# An antibody Fv against Trypanosoma cruzi H/ACA ribonucleoprotein complex subunit 2

The target was subunit 2 of the H/ACA ribonucleoprotein complex from Trypanosoma cruzi. Its binding site joined an N-terminal loop, a central helix and the C-terminal helix. All structures and effects came from computation, and none was confirmed by experiment.

Target sequence: MTAEISEKAFPLAGDRLTQTILDLVQEASNAKMIKKGANEATKALNRGIADLIVLAGDTNPIEILLHLPLLCEDKNVPYVFVPSKTALGRAAQVSRNAVALAILQSENSPVSAKVQAVKLEIERLL

Starting Fv: VH: EVQLVESGGGLVQPGGSLRLSCAASGYTYSLHIIHWVRQAPGKGLEWVGMIISRRGTIRFNPNFKDRFTISADTSKNTAYLQMNSLRAEDTAVYYCATTRAGSPALAYWGQGTLVTVSS VL: DIQMTQSPSSLSASVGDRVTITCKSSQSLSYDGGGETYLAWYQQKPGKAPKLLIYWADKLESGVPSRFSGSGSGTDFTLTISSLQPEDFATYYCQQYYSKPWTFGQGTKVEIK

This is the structural model for those sequences.
């Protein structure tokens, strides 16, 4: 169900990048390197430990997320929307939906290369 | 609806300067990103550069970096292309364009403004 | 810089014909490992701004007729018009948005036979 993606969900990952991001989220969740939820993502940004922020573009109302893009820009942390909160929740291994999450910084994690690749793709969306 | 209107084109002598404006309306987040693309008469399209005003990011085609600057006034929802040291080969229609959510591809274009560099 | 080469430079065709335009990039427009393909196609009529037709190589822009389709990956891309209509006589450009500076093909002019 992708019928209610907001025009404010910018930048939005295309289908192939979305799958790469969701795989990354699942890998990071397995490595206990994510913070789930908009409040937890906000805390991670303010504490300087967030490496990447992932948001769901079908969040309704989307306005509950829109402080996160501004904070990411202020903190120079990449962020991206994926189309589906249901898919994001599944990748983050929660029982329902996830509208936002943070992938945490790490120097030696098994996901570091994929995070960097995703950051490069996000820059190309701009 | 998103609309882009260029202005400021005209006739200018070689070595002269000209500032083009791109006024945007029908705002989305994508209107914070403005590209400039030019087309010489009878020729193809050439990307000039872009600005992401919310981030302060500016990127140029290297062919123009020393002569052109891009800026924006977010309070007026307007981007600018300042062109200096103009040459005859800069004669072109100059378009501004922007994206929509979902891809960086240029979904919205203005009508273009003609710049003629001639003595 | 990534060079974009279109073929042919021009063609003549009749209404109802199937038209194929090719575009070749000097480098891959995709990341390895399943990223998007950063290619767009535009239509331009005389005196008008370009109009986006296809993005991500194969995605049809909203409001564009379904007779237009895009395909290809890596370095080789194709725009197809399945049954040419009178309003399709125009110049077509491919464009990469993988790496700055963004670059366009030189254009393909489609004319009535």
């Amino acid at each position: 169900m992708t019928a209610e993606i907001s025009e404010k969900a910018f930048p939005l990952a295309g289908d192939r990048l979305t799958q790469t991001i969701l795989d990354l989220v699942q890998e990071a969740s397995n490595a206990k390197m994510i913070k789930k939820g908009a409040n937890e993502a906000t805390k991670a940004l303010n504490r300087g430990i967030a490496d990447l922020i992932v948001l769901a573009g079908d969040t309704n109302p989307i306005e509950i997320l829109l402080h996160l893009p501004l904070l990411c820009e202020d903190k120079n942390v990449p962020y991206v929307f994926v189309p589906s909160k249901t898919a994001l929740g599944r990748a983050a291994q929660v029982s329902r939906n996830a509208v936002a999450l943070a992938i945490l910084q790490s120097e030696n994690s098994p996901v570091s290369a994929k995070v960097q690749a995703v950051k490069l793709e996000i820059e190309r969306l701009l | 609806e998103v609309q882009l209107v260029e202005s400021g084109g005209g006739l200018v002598q070689p070595g002269g300067s000209l500032r083009l404006s791109c006024a945007a309306s029908g705002y989305t987040y994508s209107l914070h990103i403005i590209h400039w693309v030019r087309q010489a008469p009878g020729k193809g399209l050439e990307w000039v550069g872009m600005i992401i005003s919310r981030r302060g990011t500016i990127r140029f085609n290297p062919n123009f970096k020393d002569r052109f600057t891009i800026s924006a006034d977010t309070s007026k929802n307007t981007a600018y292309l300042q062109m200096n040291s103009l040459r005859a080969e800069d004669t072109a229609v100059y378009y501004c364009a922007t994206t929509r959510a979902g891809s960086p591809a240029l979904a919205y274009w203005g009508q273009g403004t003609l710049v003629t560099v001639s003595s | 810089d990534i060079q974009m080469t279109q073929s042919p430079s021009s063609l003549s065709a009749s209404v109802g014909d199937r038209v194929t335009i090719t575009c070749k990039s000097s480098q891959s427009l995709s990341y390895d490992g399943g990223g998007e393909t950063y290619l767009a196609w535009y239509q331009q009529k005389p005196g008008k701004a370009p109009k986006l037709l296809i993005y991500w190589a194969d995605k049809l822009e909203s409001g564009v007729p379904s007779r237009f389709s895009g395909s290809g990956s890596g370095t080789d891309f194709t725009l197809t018009i399945s049954s040419l209509q009178p309003e399709d006589f125009a110049t077509y450009y491919c464009q990469q948005y993988y790496s700055k500076p963004w670059t366009f093909g030189q254009g393909t002019k489609v004319e009535i036979k």

Numbering runs sequentially along each chain. Binder residues carry VH or VL, and residues without a prefix are the target's. At the start, VH lay against E7, K8, F10 and E73, VL against G14 to R16, E121 and R124, and both reached the chain's end at L125 and L126. Each mutant was made from, and compared with, the best design so far, called the working design.

## CDR-L1 and CDR-H3

Mutant 1 carried VL Y38S, replacing a tyrosine that hydrogen-bonded to E121 and packed on R124. It was predicted to bind far more weakly and was dropped. The model could not place it confidently, so there were no contacts to interpret, though serine was probably too small to replace the ring.

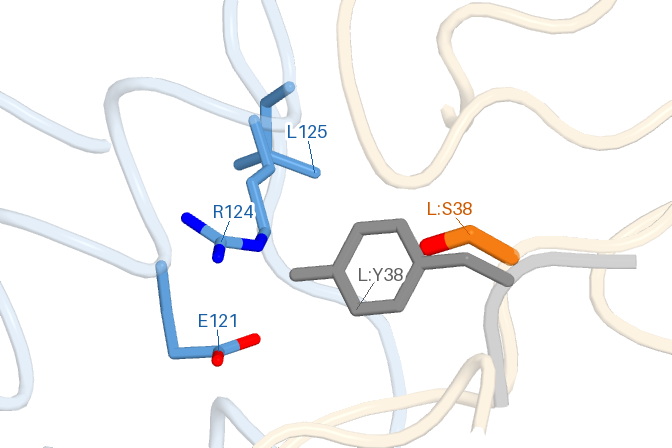
VL Y38S near E121, R124 and L125, with the old side chain gray, the new one orange and target residues blue. In every panel, a dashed line is a polar contact in that particular model; the text counts only contacts that most of the models share.

Mutant 2 combined VH A101K and VL Y31S. The alanine had touched E7, while the tyrosine had lain against L120, E121 and R124, hydrogen-bonding to R124. The pair gave a predicted gain and became the working design. The lysine formed a salt bridge with E7 and a hydrogen bond to the I5 backbone, and the serine bonded to E121. Further hydrogen bonds joined the VL G34 backbone to T20 and VL Y98 to R124. Both new side chains plausibly suited their acidic neighbors, but neither was tested alone.

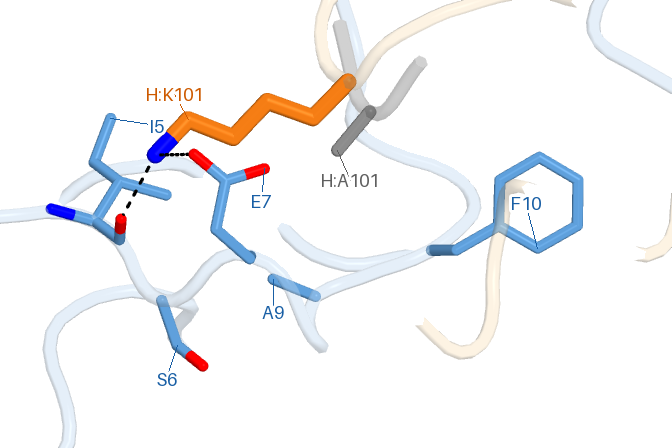
VH A101K beside I5, S6, E7 and F10.

In mutant 3, VL G34T replaced the glycine whose backbone bonded to T20. The edit was computed to be unfavorable and was discarded. Threonine packed on R16, L17, T20 and E121, but the T20 bond disappeared, as did the VH K101 salt bridge and the bond from VL E36 to the D15 backbone. Branching close to the backbone may have disturbed the loop.

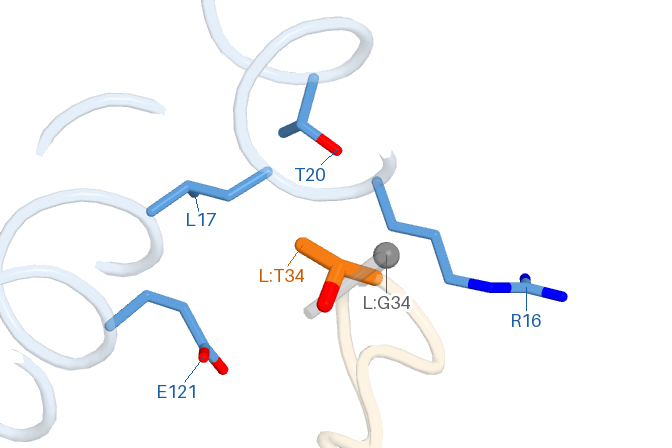
VL G34T among R16, L17, T20 and E121.

## The VH loops and the VL contacts with E121 and R124

Mutant 4 paired VH S30V with VH R55Y. The serine had only grazed E7 and F10, whereas the arginine had made a salt bridge with E73, a hydrogen bond to Y79 and contact with L126. A predicted loss followed, and neither edit was kept. Valine made no stable contact, and tyrosine reached F10, P69, Y79 and the K8 backbone in a shifted pose. The shift may have cost more than it offered, since VH K101 lost contacts with I5 and E7, and VH I52 left L126.

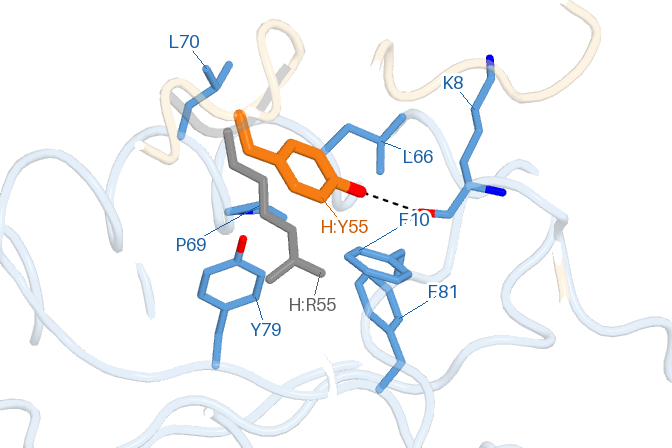
VH R55Y near K8, F10, P69 and Y79, with the old binder laid onto the new pose.

Mutant 5 introduced VH I33N, where isoleucine packed on F10, and VL G35E, where glycine brushed R16 and E121. It was predicted to bind much more weakly and was set aside. Asparagine still met F10, glutamate hardly reached R16, and the VL G34 bond to T20 vanished. A polar amide against an aromatic ring, or an acid near E121, could have been responsible.

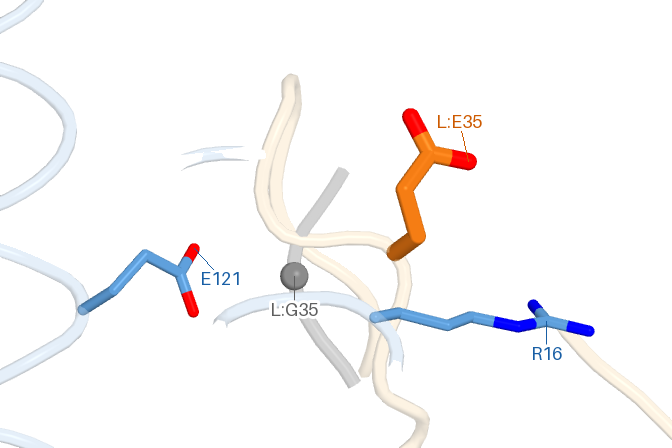
VL G35E near R16 and E121.

Mutant 6 made VH Y29L and VL Y38F. The first tyrosine had rested on F10, and the second had bonded to E121 and packed on R124. The combination was computed to be unfavorable and was not retained. Leucine had no lasting contact, while phenylalanine kept R124 but lacked the hydroxyl for E121. These contacts could not apportion the loss between the edits.

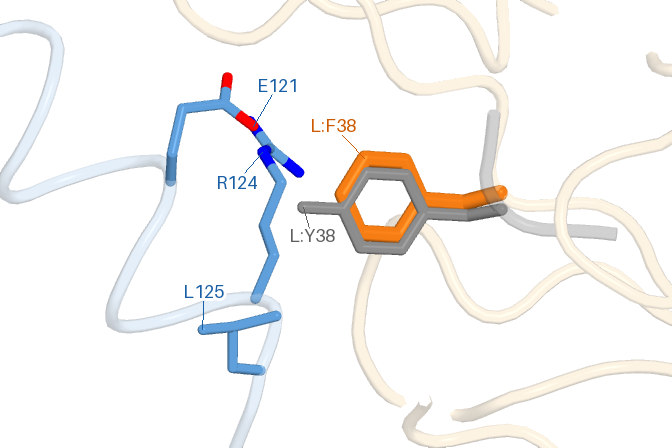
VL Y38F beside E121, R124 and L125.

Mutant 7, VL Y98I, removed a tyrosine that packed on R124 and hydrogen-bonded to it through both backbone and side chain. Binding was predicted to weaken, so the tyrosine stayed. Isoleucine still touched R124 but made neither bond. A flat ring probably fitted the arginine better and helped position the backbone.

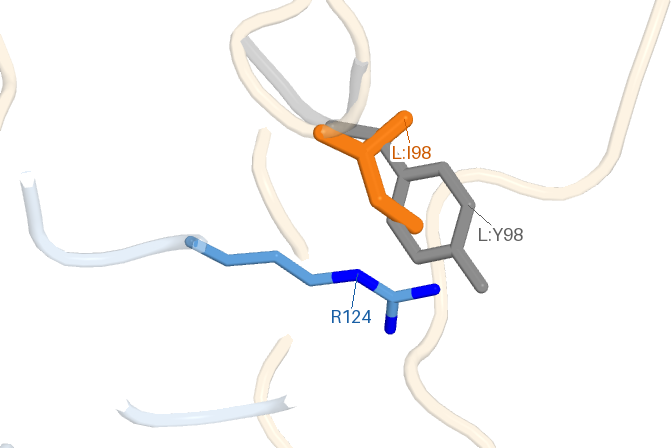
VL Y98I against R124.

Mutant 8 enlarged two residues with VH G102R and VL Y97W, which had lain just within reach of L12 and R124, respectively. The predicted loss was large, and both edits were abandoned. Neither new side chain gained real contact, while VH K101 lost its bond to I5, VL G34 its bond to T20, and VH R55 its packing on L126. The added bulk may have displaced neighboring loops.

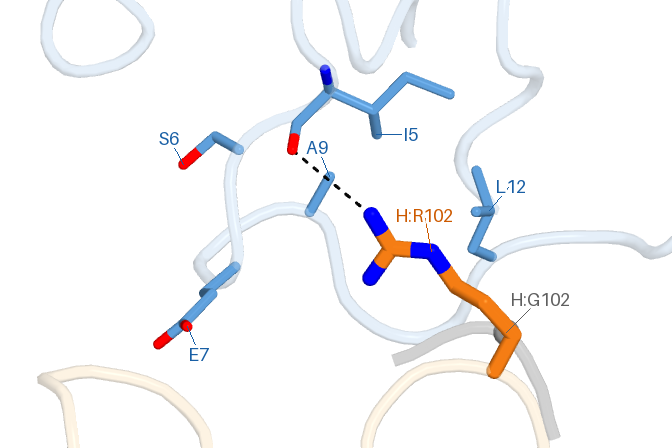
VH G102R near I5, E7 and L12.

## CDR-H2 and the surface around F10

Mutant 9 joined VH R55N to VH G102S. The arginine had engaged E73, Y79 and L126, and the glycine had skimmed L12. This mutant was predicted to bind more tightly and became the working design. Asparagine merely touched E73, serine had no steady partner, and VH K101 lost its I5 bond. However, VH R54 took over the E73 salt bridge, VH H32 met F10 and VH I33 reached L126. The benefit therefore seemed indirect.

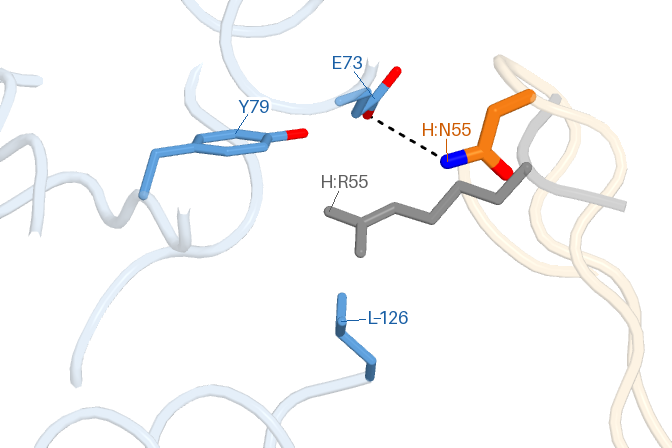
VH R55N near E73, Y79 and L126.

Mutant 10 carried VH I33Y, at the contact with F10 and L126, and VL Y98Q, at the tyrosine doubly bonded to R124. It was computed to be strongly unfavorable and went no further. The new tyrosine kept both partners, but VH H32 left F10. Glutamine, like isoleucine earlier, touched R124 without either bond, again suggesting that VL 98 needed a ring.

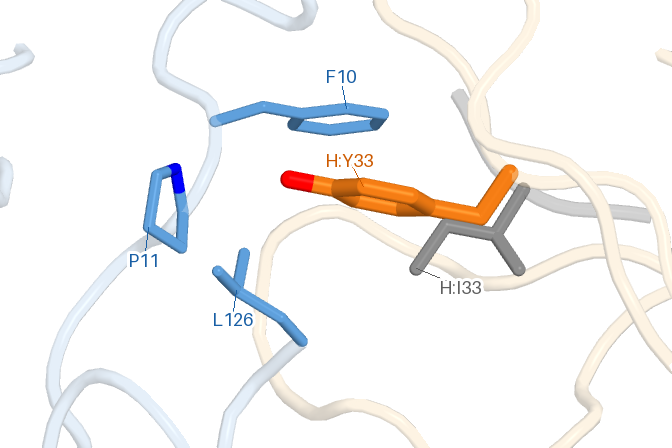
VH I33Y beside F10, P11 and L126.

## The VL loops along the target's helices

Mutant 11 was VL G34L, at the glycine bonded through its backbone to T20. The result was a predicted gain, and leucine entered the working design. It preserved the T20 bond and added packing on A117. Unlike threonine, leucine branches farther from the backbone, which may have let it reach nonpolar surface without distorting the loop.

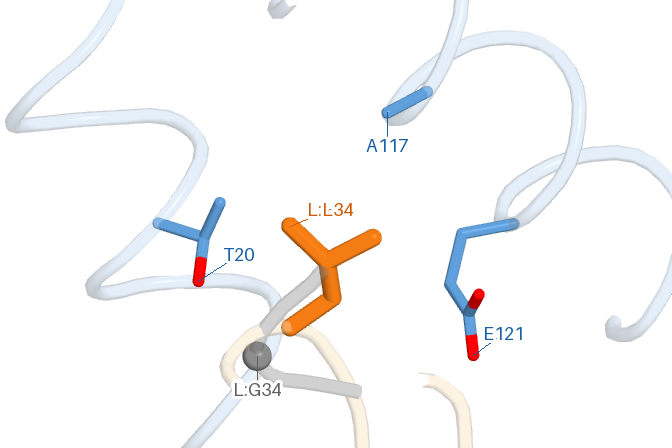
VL G34L near T20, A117 and E121.

Mutant 12 combined VL Y38F and VL Y98F. The first tyrosine had bonded to E121 and packed on E121 and R124, and the second had held R124. The pair was computed to be favorable and was carried forward. VL F38 extended its packing to L125, VL F98 kept its packing and backbone bond to R124, and VL E36 gained a bond to the L17 backbone. The rings apparently mattered more than their hydroxyls. VL Y38F had also featured in mutant 6, so its effect may have depended on context, or VH Y29L caused that loss.

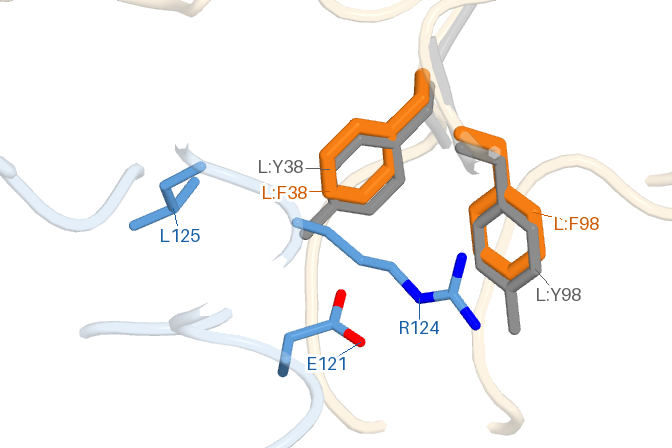
VL Y38F and VL Y98F around E121, R124 and L125.

Mutant 13 made VH I33P and VL E36D. Isoleucine had packed on F10 and L126, and glutamate had touched G14 and R16 while bonding to the backbone of D15, R16 and L17. Predicted binding was essentially unchanged, and the working design stood. Aspartate reproduced those contacts, suggesting that either carboxylate could accept bonds from the backbone amides. Proline lost L126, perhaps offset by VH L31 meeting K8 and F10.

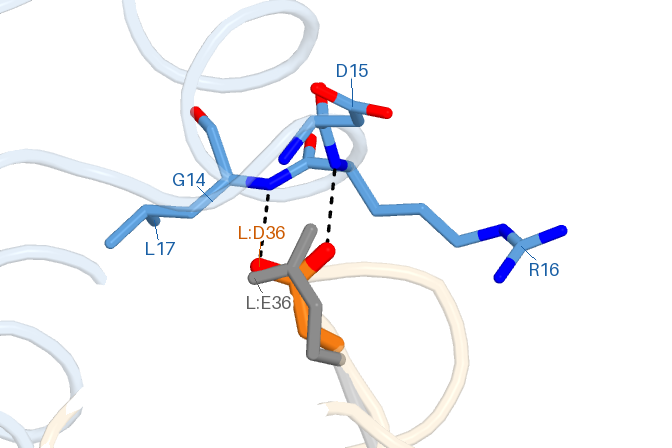
VL E36D beside G14, D15, R16 and L17.

Mutant 14 placed charges with VL S31D and VL L34K. Serine had bonded to E121, and leucine had engaged T20 and A117. A large predicted loss ruled the pair out. Aspartate formed a salt bridge with R124 but sat close to the like-charged E121, while lysine gave up both of leucine's contacts. VH R54 also lost its E73 salt bridge. Repulsion and lost packing probably outweighed the new attraction.

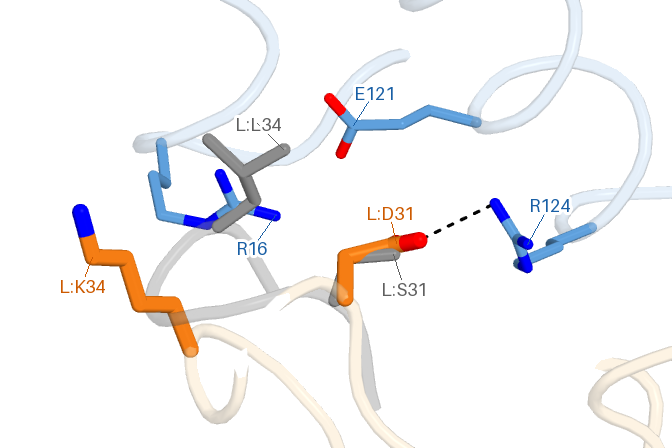
VL S31D and VL L34K near R16, E121 and R124, with the old binder laid onto the new pose.

## CDR-L1 and CDR-H2

Mutant 15 paired VL G35A with VL F38H. Glycine had lightly touched R16, L17 and E121, and phenylalanine had packed on E121, R124 and L125. The edits were computed to be about neutral and were not adopted. Alanine packed on L17 and E121, but histidine retained only R124, VL L34 left A117, and VL E36 lost its L17 bond. Gains and losses may have cancelled.

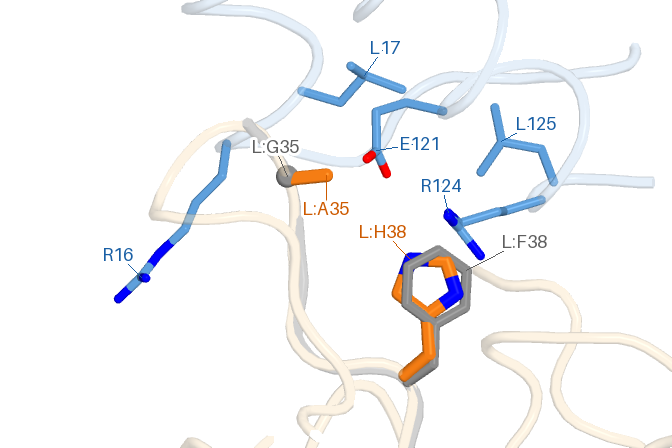
VL G35A and VL F38H near L17, E121, R124 and L125.

Mutant 16, VH N55R, restored arginine where asparagine now scarcely reached E73. Predicted binding hardly changed, so asparagine remained. Arginine regained its E73 salt bridge, Y79 bond and L126 packing, perhaps redundantly, since VH R54 already engaged E73 and Y79. This hinted that VH G102S had contributed to mutant 9's gain, although the background had since changed.

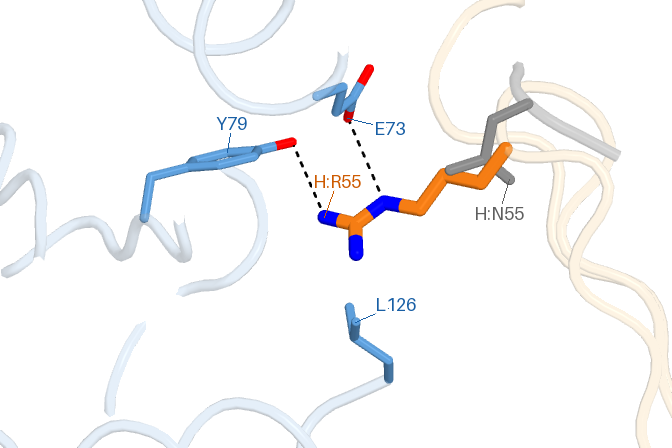
VH N55R near E73, Y79 and L126.

## The whole interface

The best design was mutant 12, carrying VH R55N, A101K and G102S with VL Y31S, G34L, Y38F and Y98F. It was predicted to bind far more tightly than the start, with a confidently modelled interface.

Final Fv: VH: EVQLVESGGGLVQPGGSLRLSCAASGYTYSLHIIHWVRQAPGKGLEWVGMIISRNGTIRFNPNFKDRFTISADTSKNTAYLQMNSLRAEDTAVYYCATTRKSSPALAYWGQGTLVTVSS VL: DIQMTQSPSSLSASVGDRVTITCKSSQSLSSDGLGETFLAWYQQKPGKAPKLLIYWADKLESGVPSRFSGSGSGTDFTLTISSLQPEDFATYYCQQYFSKPWTFGQGTKVEIK

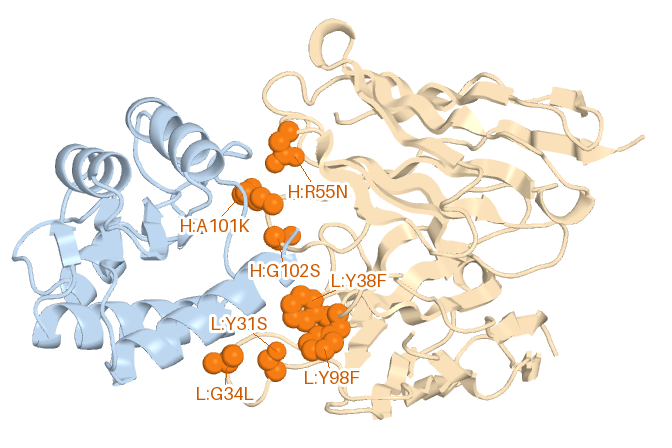
The final complex, with the target pale blue, the binder pale orange and side chains that differ from the start as orange spheres.

The predictions favored aromatic rings at VL 38 and VL 98 around R124, a small uncharged hydrogen-bonding residue at VL 31 facing E121, and leucine at VL 34, reaching A117 while its backbone held T20. They were consistent with either acid at VL 36 for the backbone of D15 to L17. On VH, the favored design had lysine at 101 for E7, arginine at 54 for E73, and nonpolar packing on F10, L125 and L126 from isoleucines 33 and 52 and proline 104.

The predictions disfavored serine at VL 38, threonine at VL 34 and nonaromatic residues at VL 98. Acids near E121, lysine at VL 34 and bulk at VH 102 or VL 97 also looked worth avoiding, though each was tested only alongside another edit.